The target is protein-export protein SecB from Paramagnetospirillum magneticum: MTDAQTPSEDLPQLQVNMQYIKDLSFEIPGAPHSFIEMQGKNPEIPIHVDVNVGNVGANAYEVVLHLKIEALLDGKALFILELAYAGVFTLNLPEEQIHPVLLIECPRLLFPFARNIVADMTRDGGLPPLLLQPLDFVELYRARAAEMNAQQGQA

The starting nanobody, numbered sequentially along its chain: AVQLQASGGGFVQPGGSLRLSCAASGFTSSLNMMGWFRQAPGKEREFVSAIWWNEGYTYYADSVKGRFTISRDNSKNTVYLQMNSLRAEDTATYYCAAGKYASINPGYEDKYDYWGQGTQVTVSS

The predicted pose of the binder on its target:
Amino acid sequence: MTDAQTPSEDLPQLQVNMQYIKDLSFEIPGAPHSFIEMQGKNPEIPIHVDVNVGNVGANAYEVVLHLKIEALLDGKALFILELAYAGVFTLNLPEEQIHPVLLIECPRLLFPFARNIVADMTRDGGLPPLLLQPLDFVELYRARAAEMNAQQGQA
Amino acid sequence: AVQLQASGGGFVQPGGSLRLSCAASGFTSSLNMMGWFRQAPGKEREFVSAIWWNEGYTYYADSVKGRFTISRDNSKNTVYLQMNSLRAEDTATYYCAAGKYASINPGYEDKYDYWGQGTQVTVSS
């Protein structure tokens, strides 16, 4: 039995309308020699994370999770992976909740997919799959105002 | 394309006030964030303040928090920076910038797609 038409005020507080790879690049600058050089070694793998939001309609937002991963051995890049993974979200929330939902909840929902893409890309690139640890988006959200004074010129 | 015109700079004594304006024109419906940066002679350009264009959330560098206030007037496509209790170290060229995306990291220059020419602020006795 189909349900009666639901009034618009019963819309979910957060709806995922679509998800997609907005941009992806992957390179191994020193291949093929770098594969030999990295055997038996543990590169440093710094990960830079960013979250960007664009309004795309009434209560609809594109949230873009940016990951930049640069694996370093002795200061040289073994591989470089840049991913912009995005979703479009509709929010039906009180105004005070919109900002933290866009910057905490939405990227948290996107992260497992981005993590899998990173693992697949490194594996297909002939490397051990890189499995990112969970990110604390609450801490990321809180920390960014404090960092702006110390690191603005070093983006 | 978007064009940004910064204005309102000038000479002021320490402790004084100035209000900067940044008017946006062109394809402004694509904008989600506006910001202010400044560059003193011989120094790197640094973040001052930002505002999410549609939602109005604001961000400030610690060095200006409590003294500067960013605001917007969407009907005029204009962002303002009210600068109070000015100090000698606030002397700089102030640049407005605009981004197609609002960022969790508004202090990084690569988050802004459009830049104004700047307006000079000089705080001197």
């Amino acid at each position: 039995m189909t349900d009666a038409q639901t009034p618009s005020e019963d819309l979910p507080q957060l709806q995922v309308n679509m998800q997609y790879i907005k941009d992806l690049s992957f390179e191994i600058p020193g291949a093929p020699h770098s594969f030999i050089e990295m055997q038996g070694k543990n590169p440093e793998i710094p990960i830079h994370v960013d979250v960007n939001v664009g309004n795309v309609g009434a209560n609809a937002y594109e949230v873009v999770l940016h990951l930049k991963i640069e694996a370093l051995l002795d200061g040289k890049a073994l591989f470089i992976l840049e991913l912009a993974y995005a979703g479009v979200f509709t929010l039906n929330l009180p105004e005070e909740q919109i900002h933290p939902v866009l910057l905490i909840e939405c990227p948290r929902l996107l992260f497992p997919f981005a993590r899998n893409i990173v693992a697949d890309m490194t594996r297909d690139g002939g490397l051990p799959p890189l499995l990112l640890q969970p990110l604390d988006f609450v801490e990321l959200y809180r920390a960014r105002a404090a960092e702006m004074n110390a690191q603005q010129g070093q983006a | 394309a978007v064009q940004l015109q910064a204005s309102g700079g000038g000479f002021v004594q320490p402790g004084g006030s100035l209000r900067l304006s940044c008017a946006a024109s062109g394809f402004t419906s694509s904008l989600n964030m506006m910001g202010w940066f400044r560059q003193a002679p011989g120094k790197e350009r640094e973040f001052v303040s930002a505002i999410w264009w549609n939602e109005g959330y604001t961000y400030y560098a610690d060095s200006v928090k409590g003294r500067f206030t960013i605001s917007r007037d969407n009907s005029k496509n204009t962002v303002y920076l009210q600068m109070n209790s000015l100090r000698a170290e606030d002397t700089a060229t102030y640049y407005c910038a605009a981004g197609k995306y609002a960022s969790i990291n508004p202090g990084y220059e690569d988050k802004y797609d459009y830049w104004g020419q700047g307006t000079q602020v000089t705080v001197s006795s």

Every structure and effect here comes from comparing computed predictions, and none has been measured.

## Variant 1: W52G

The binder's Trp52, in CDR2, rests against SecB's Val53, His99 and Leu103. What would you expect W52G to do to binding strength?

It is predicted to weaken it greatly, leaving no reliable docking. Glycine probably leaves a gap where the large ring covered the target.

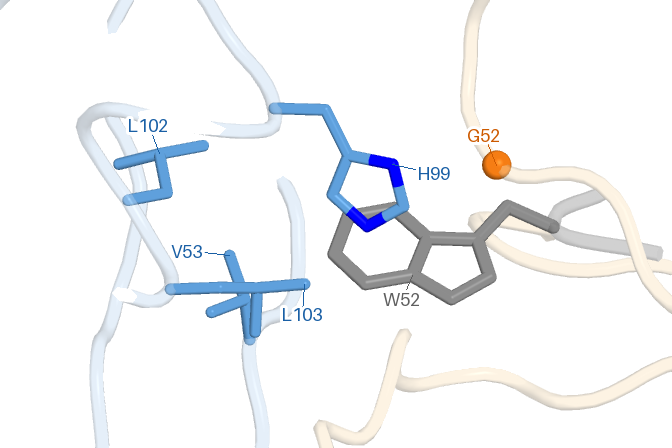
W52G beside target Val53, His99, Leu102 and Leu103, with the old side chain gray, the new residue orange and the target blue. Here and below, any dashes link polar atoms that lie close in one sampled model; only those that persist from model to model count as bonds in the text.

## Variant 2: N105F

In CDR3, Asn105 hydrogen-bonds to target Asp50 and touches Arg144. Does N105F reduce the binder's modelled hold?

No, the predicted hold becomes firmer, making this the incumbent, or best design so far. Phe105 reaches target Leu140. Burying nonpolar surface apparently outweighs losing both the Asp50 bond and one between binder Ser103 and target Asn52.

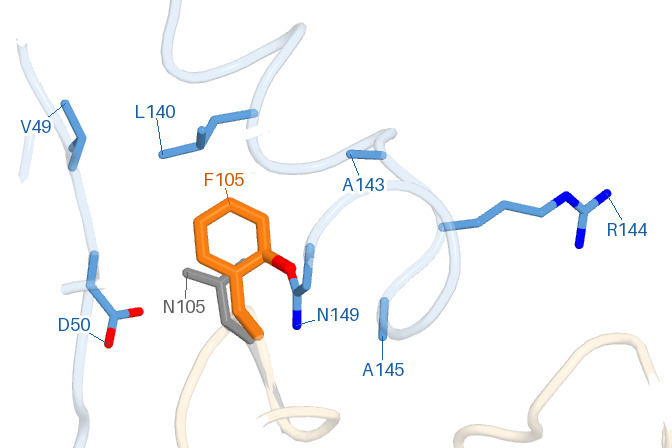
N105F near target Asp50, Leu140 and Arg144.

## Variant 3: N54S and F105N

The binder's Asn54, in CDR2, grazes target Asn55, while Phe105 lies against target Leu140. What happens if we introduce N54S and F105N?

Predicted binding decreases. Ser54 has no lasting contact. Asn105 hydrogen-bonds to target Asp50 and Arg144, and binder Glu55 and Ser103 also gain hydrogen bonds. These seemingly cannot replace the phenyl ring, so the incumbent stays.

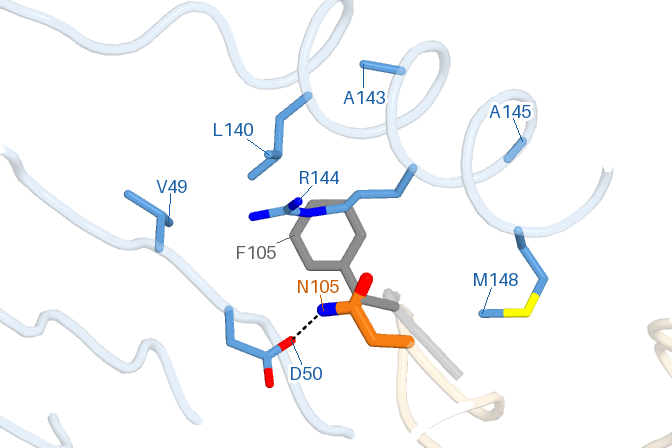
F105N near target Asp50, Leu140 and Arg144.

## Variant 4: N32W and E55D

CDR1's Asn32 sits against target Gly54 and hydrogen-bonds to the backbone of target Asn55, while CDR2's Glu55 brushes target Tyr61. What happens when the binder carries N32W and E55D?

Computed binding deteriorates sharply, with no credible complex. Tryptophan may be too bulky so near the target's strand, though the two substitutions are not tested separately.

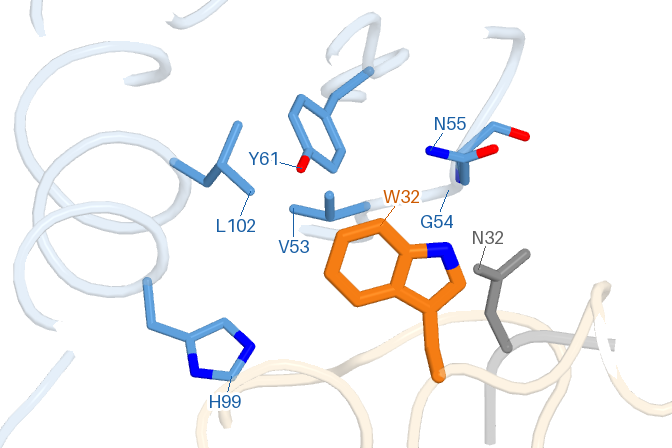
N32W near target Gly54, Asn55 and Tyr61.

## Variant 5: Y101F and S103T

In CDR3, Tyr101 hydrogen-bonds to target Lys22 and Glu62 and lies along the strand from Asn52 to Gly54. Binder Ser103 hydrogen-bonds to target Asp50. How does the Y101F and S103T variant fare against the incumbent?

It fares far worse in the prediction and cannot be placed with confidence. Phenylalanine lacks tyrosine's hydrogen-bonding hydroxyl, and threonine adds a methyl that could crowd the strand. Either might be responsible.

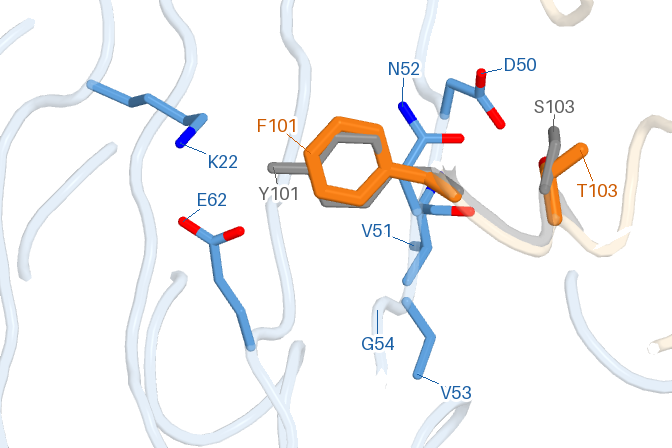
Y101F and S103T laid onto the earlier design's pose, near target Lys22, Asp50, Asn52 and Glu62.

## Variant 6: N54R and F105I

Binder Asn54 skims target Asn55, and Phe105 meets target Leu140. Where does N54R with F105I belong: stronger binder, weaker binder or no change?

Weaker binder, as modelled. Arg54 touches target Asn55, and Ile105 contacts target Asp50 and Arg144 instead of Leu140. The binder shifts, losing Ser103's hydrogen bond, Ile104's backbone bond to target Val51 and Tyr101's packing against target Glu62. A branched side chain may be a poor stand-in for the ring, although arginine could contribute.

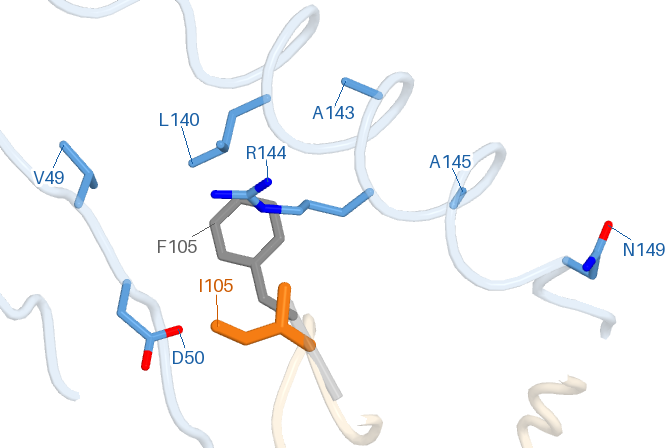
F105I near target Asp50, Leu140 and Arg144.

## Variant 7: N54I and G107H

Binder Asn54 only just reaches target Asn55, and CDR3's Gly107 has no consistent partner. What would you expect from N54I with G107H?

They strengthen predicted binding, and both join the incumbent. Ile54 settles against target Asn55, while His107 hydrogen-bonds to Glu147 and touches Met148 and Gln151 on a target helix. Binder Glu55, Tyr59 and Ala61 gain contacts too. The wider footprint probably helps, but the credit cannot be divided.

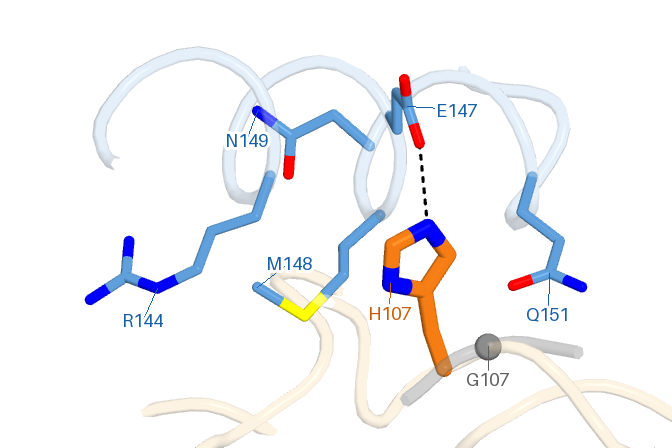
G107H near target Glu147, Met148 and Gln151.

## Variant 8: Y57F and Y108R

CDR2's Tyr57 hydrogen-bonds to the backbone of target Glu95 and leans on His99. CDR3's Tyr108 hydrogen-bonds to target Glu147. Do Y57F and Y108R loosen the modelled hold?

No, the computed hold tightens, and both are kept. Phe57 gives up the hydrogen bond but contacts target Ile98 as well as His99. Arg108 forms a salt bridge with target Glu147, which binder Phe105 stops touching. Nonpolar packing, charge pairing or both may explain the gain.

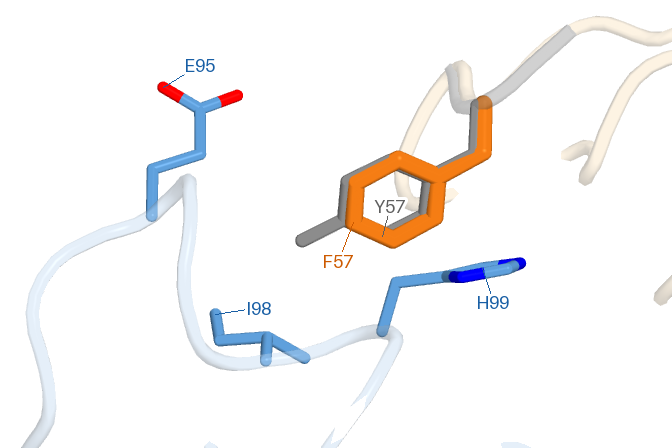
Y57F near target Glu95, Ile98 and His99.

## Variant 9: Y101G and I104F

Binder Tyr101 links target Lys22 and Glu62. Nearby Ile104 pairs backbones with target Val51 and nestles among target Leu103, Leu140 and Tyr141. What happens if we introduce Y101G and I104F?

Predicted binding falls steeply, and no dependable arrangement emerges. Glycine removes the tyrosine's ring and hydroxyl, while phenylalanine may overfill the isoleucine's pocket.

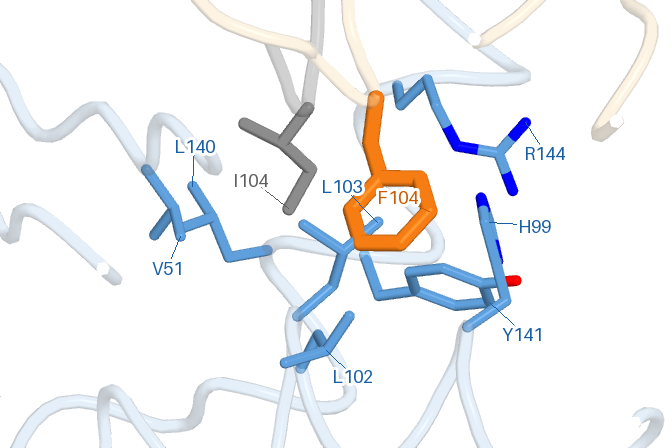
I104F laid onto the earlier design's pose, among target Val51, Leu103, Leu140 and Tyr141.

## Variant 10: S29F

Ser29, in CDR1, makes no regular contact with SecB. What happens when the binder carries S29F?

Modelled binding deteriorates severely, and the docking becomes uncertain. The contacts do not explain this, though a change in loop shape is conceivable.

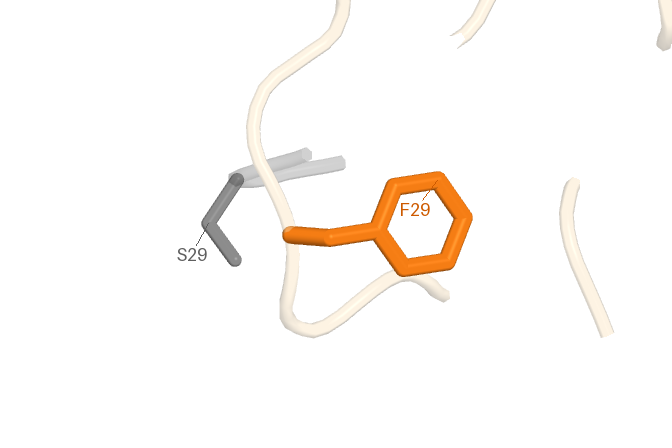
S29F, with no target residue close enough to draw.

## Variant 11: W53T and G99A

Neither CDR2's Trp53 nor CDR3's Gly99 consistently touches SecB. How does the W53T and G99A variant compare with the incumbent?

It is predicted to fare better, and it takes over. Neither new residue engages the target, although binder Lys111 gains packing against target Asp50. The effect may be indirect, through how the loops sit.

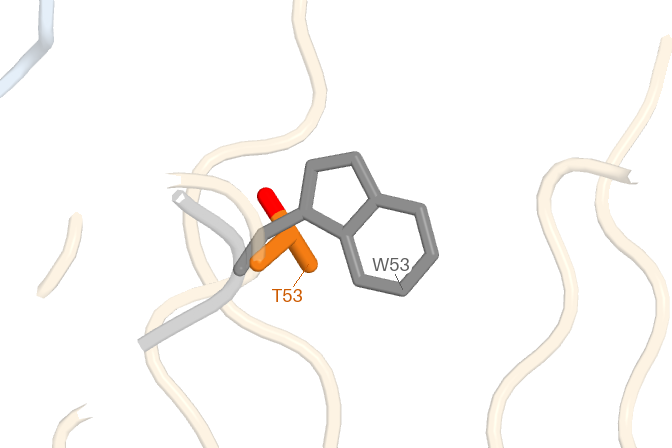
W53T, with no target residue close enough to draw.

## Variant 12: E55T and F105N

Binder Glu55 now hydrogen-bonds to target Asn55 and touches Tyr61, while binder Phe105 covers target Asp50, Leu140 and Arg144. Is E55T with F105N modelled as stronger, weaker or unchanged?

Weaker, by prediction. Thr55 hydrogen-bonds to target His99, and Asn105 to target Asp50 and Arg144. The binder shifts and finds other contacts, but its Trp52, Ile54 and Phe57 lose target Leu102, Asn55 and Ile98, respectively. Removing Phe105 is a likely cause, given its earlier benefit alone.

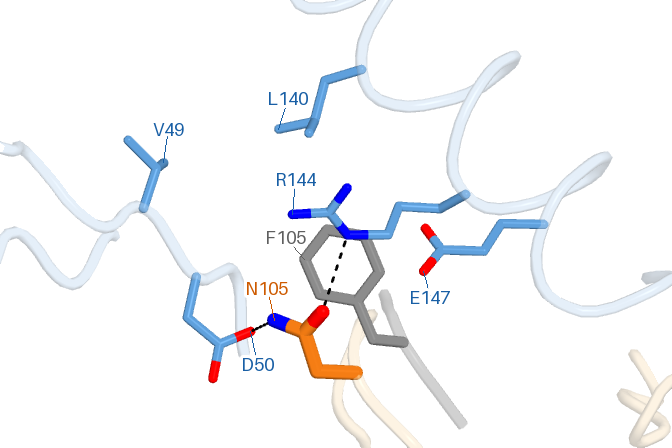
F105N near target Asp50, Leu140 and Arg144.

## Variant 13: I54Q and F57L

In CDR2, Ile54 touches target Asn55, and Phe57 spans target Ile98 and His99. What would you expect I54Q and F57L to do?

They weaken computed binding. Gln54 still meets target Asn55, but Leu57 reaches only His99, and binder Lys111 loses its packing against target Asp50. Leucine may be too small to cover this stretch of helix, though glutamine could share the blame.

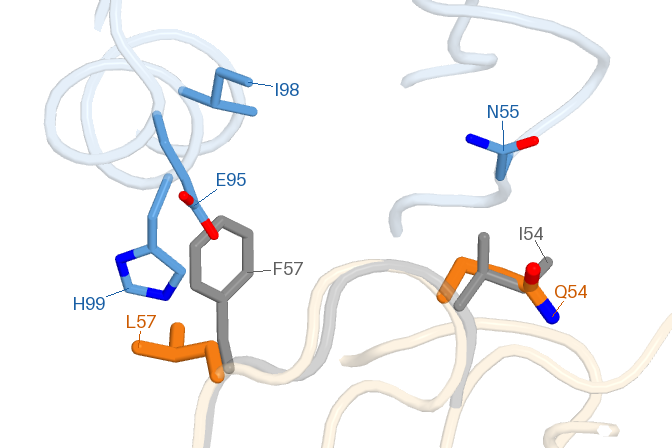
F57L and I54Q near target Asn55, Ile98 and His99.

## Variant 14: Y101N and F105D

Binder Tyr101 bonds to target Lys22 and Glu62, and Phe105 rests on target Asp50, Leu140 and Arg144. Do Y101N and F105D reduce the modelled hold?

Yes, the predicted hold is greatly reduced, with no convincing complex. Asparagine is probably too short to reach tyrosine's partners, and aspartate would put negative charge beside target Asp50.

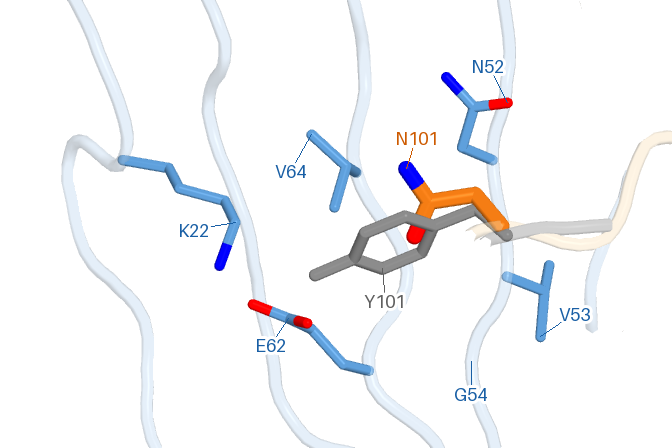
Y101N laid onto the earlier design's pose, near target Lys22, Asn52 and Glu62.

## Variant 15: S103Y and R108Y

Binder Ser103 hydrogen-bonds to target Asp50, and Arg108 pairs its charge with target Glu147. What happens if we introduce S103Y and R108Y?

Predicted binding drops heavily, and no placement is trustworthy. Tyrosine cannot make the salt bridge, but earlier designs dock with Tyr108, so crowding at position 103 is the likelier culprit.

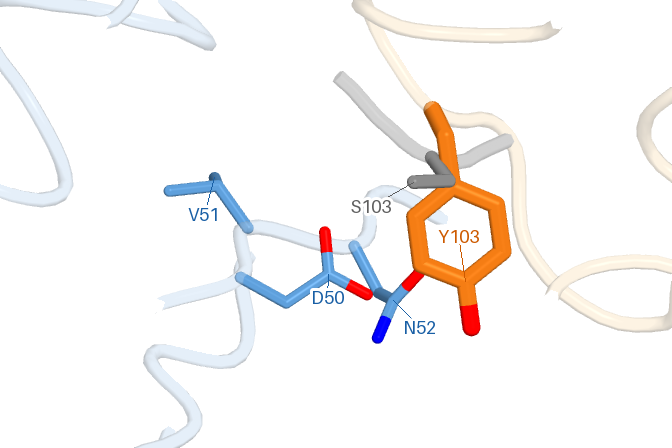
S103Y laid onto the earlier design's pose, near target Asp50, Val51 and Asn52.

## What SecB wants from a binder

The best design is variant 11, carrying W53T, N54I, Y57F, G99A, N105F, G107H and Y108R. It is predicted to bind far better than the start, with a confidently modelled interface.

Its sequence: AVQLQASGGGFVQPGGSLRLSCAASGFTSSLNMMGWFRQAPGKEREFVSAIWTIEGFTYYADSVKGRFTISRDNSKNTVYLQMNSLRAEDTATYYCAAAKYASIFPHREDKYDYWGQGTQVTVSS

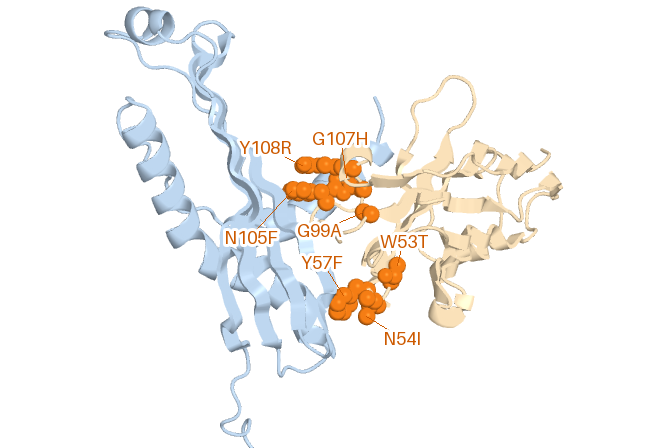
The final complex, with the target pale blue, the binder pale orange and side chains that differ from the start as orange spheres.

The predictions favor a CDR3 that pairs backbones with SecB's strand, binder Ala102 with target Val53 and Ile104 with target Val51. Around that pairing, they favor tyrosine at 101 for target Lys22 and Glu62, a small serine at 103 for target Asp50, and isoleucine at 104 in the nonpolar pocket. Phenylalanine at 105, against target Leu140, is the only gain traced to a single substitution.

In CDR2, the models favor a large ring at 52. Paired substitutions also support nonpolar Ile54 and Phe57, along with CDR3's His107 and positively charged Arg108 facing target Glu147, and Thr53 with Ala99 away from direct contact.

The predictions argue against shrinking Trp52 or putting phenylalanine at 29, even though that position does not touch the target. With less certainty, because the changes come in pairs, they disfavor replacing Tyr101 or adding bulk at binder positions 32, 103 and 104. Extra hydrogen bonds at 105 appear a poor trade for its aromatic ring.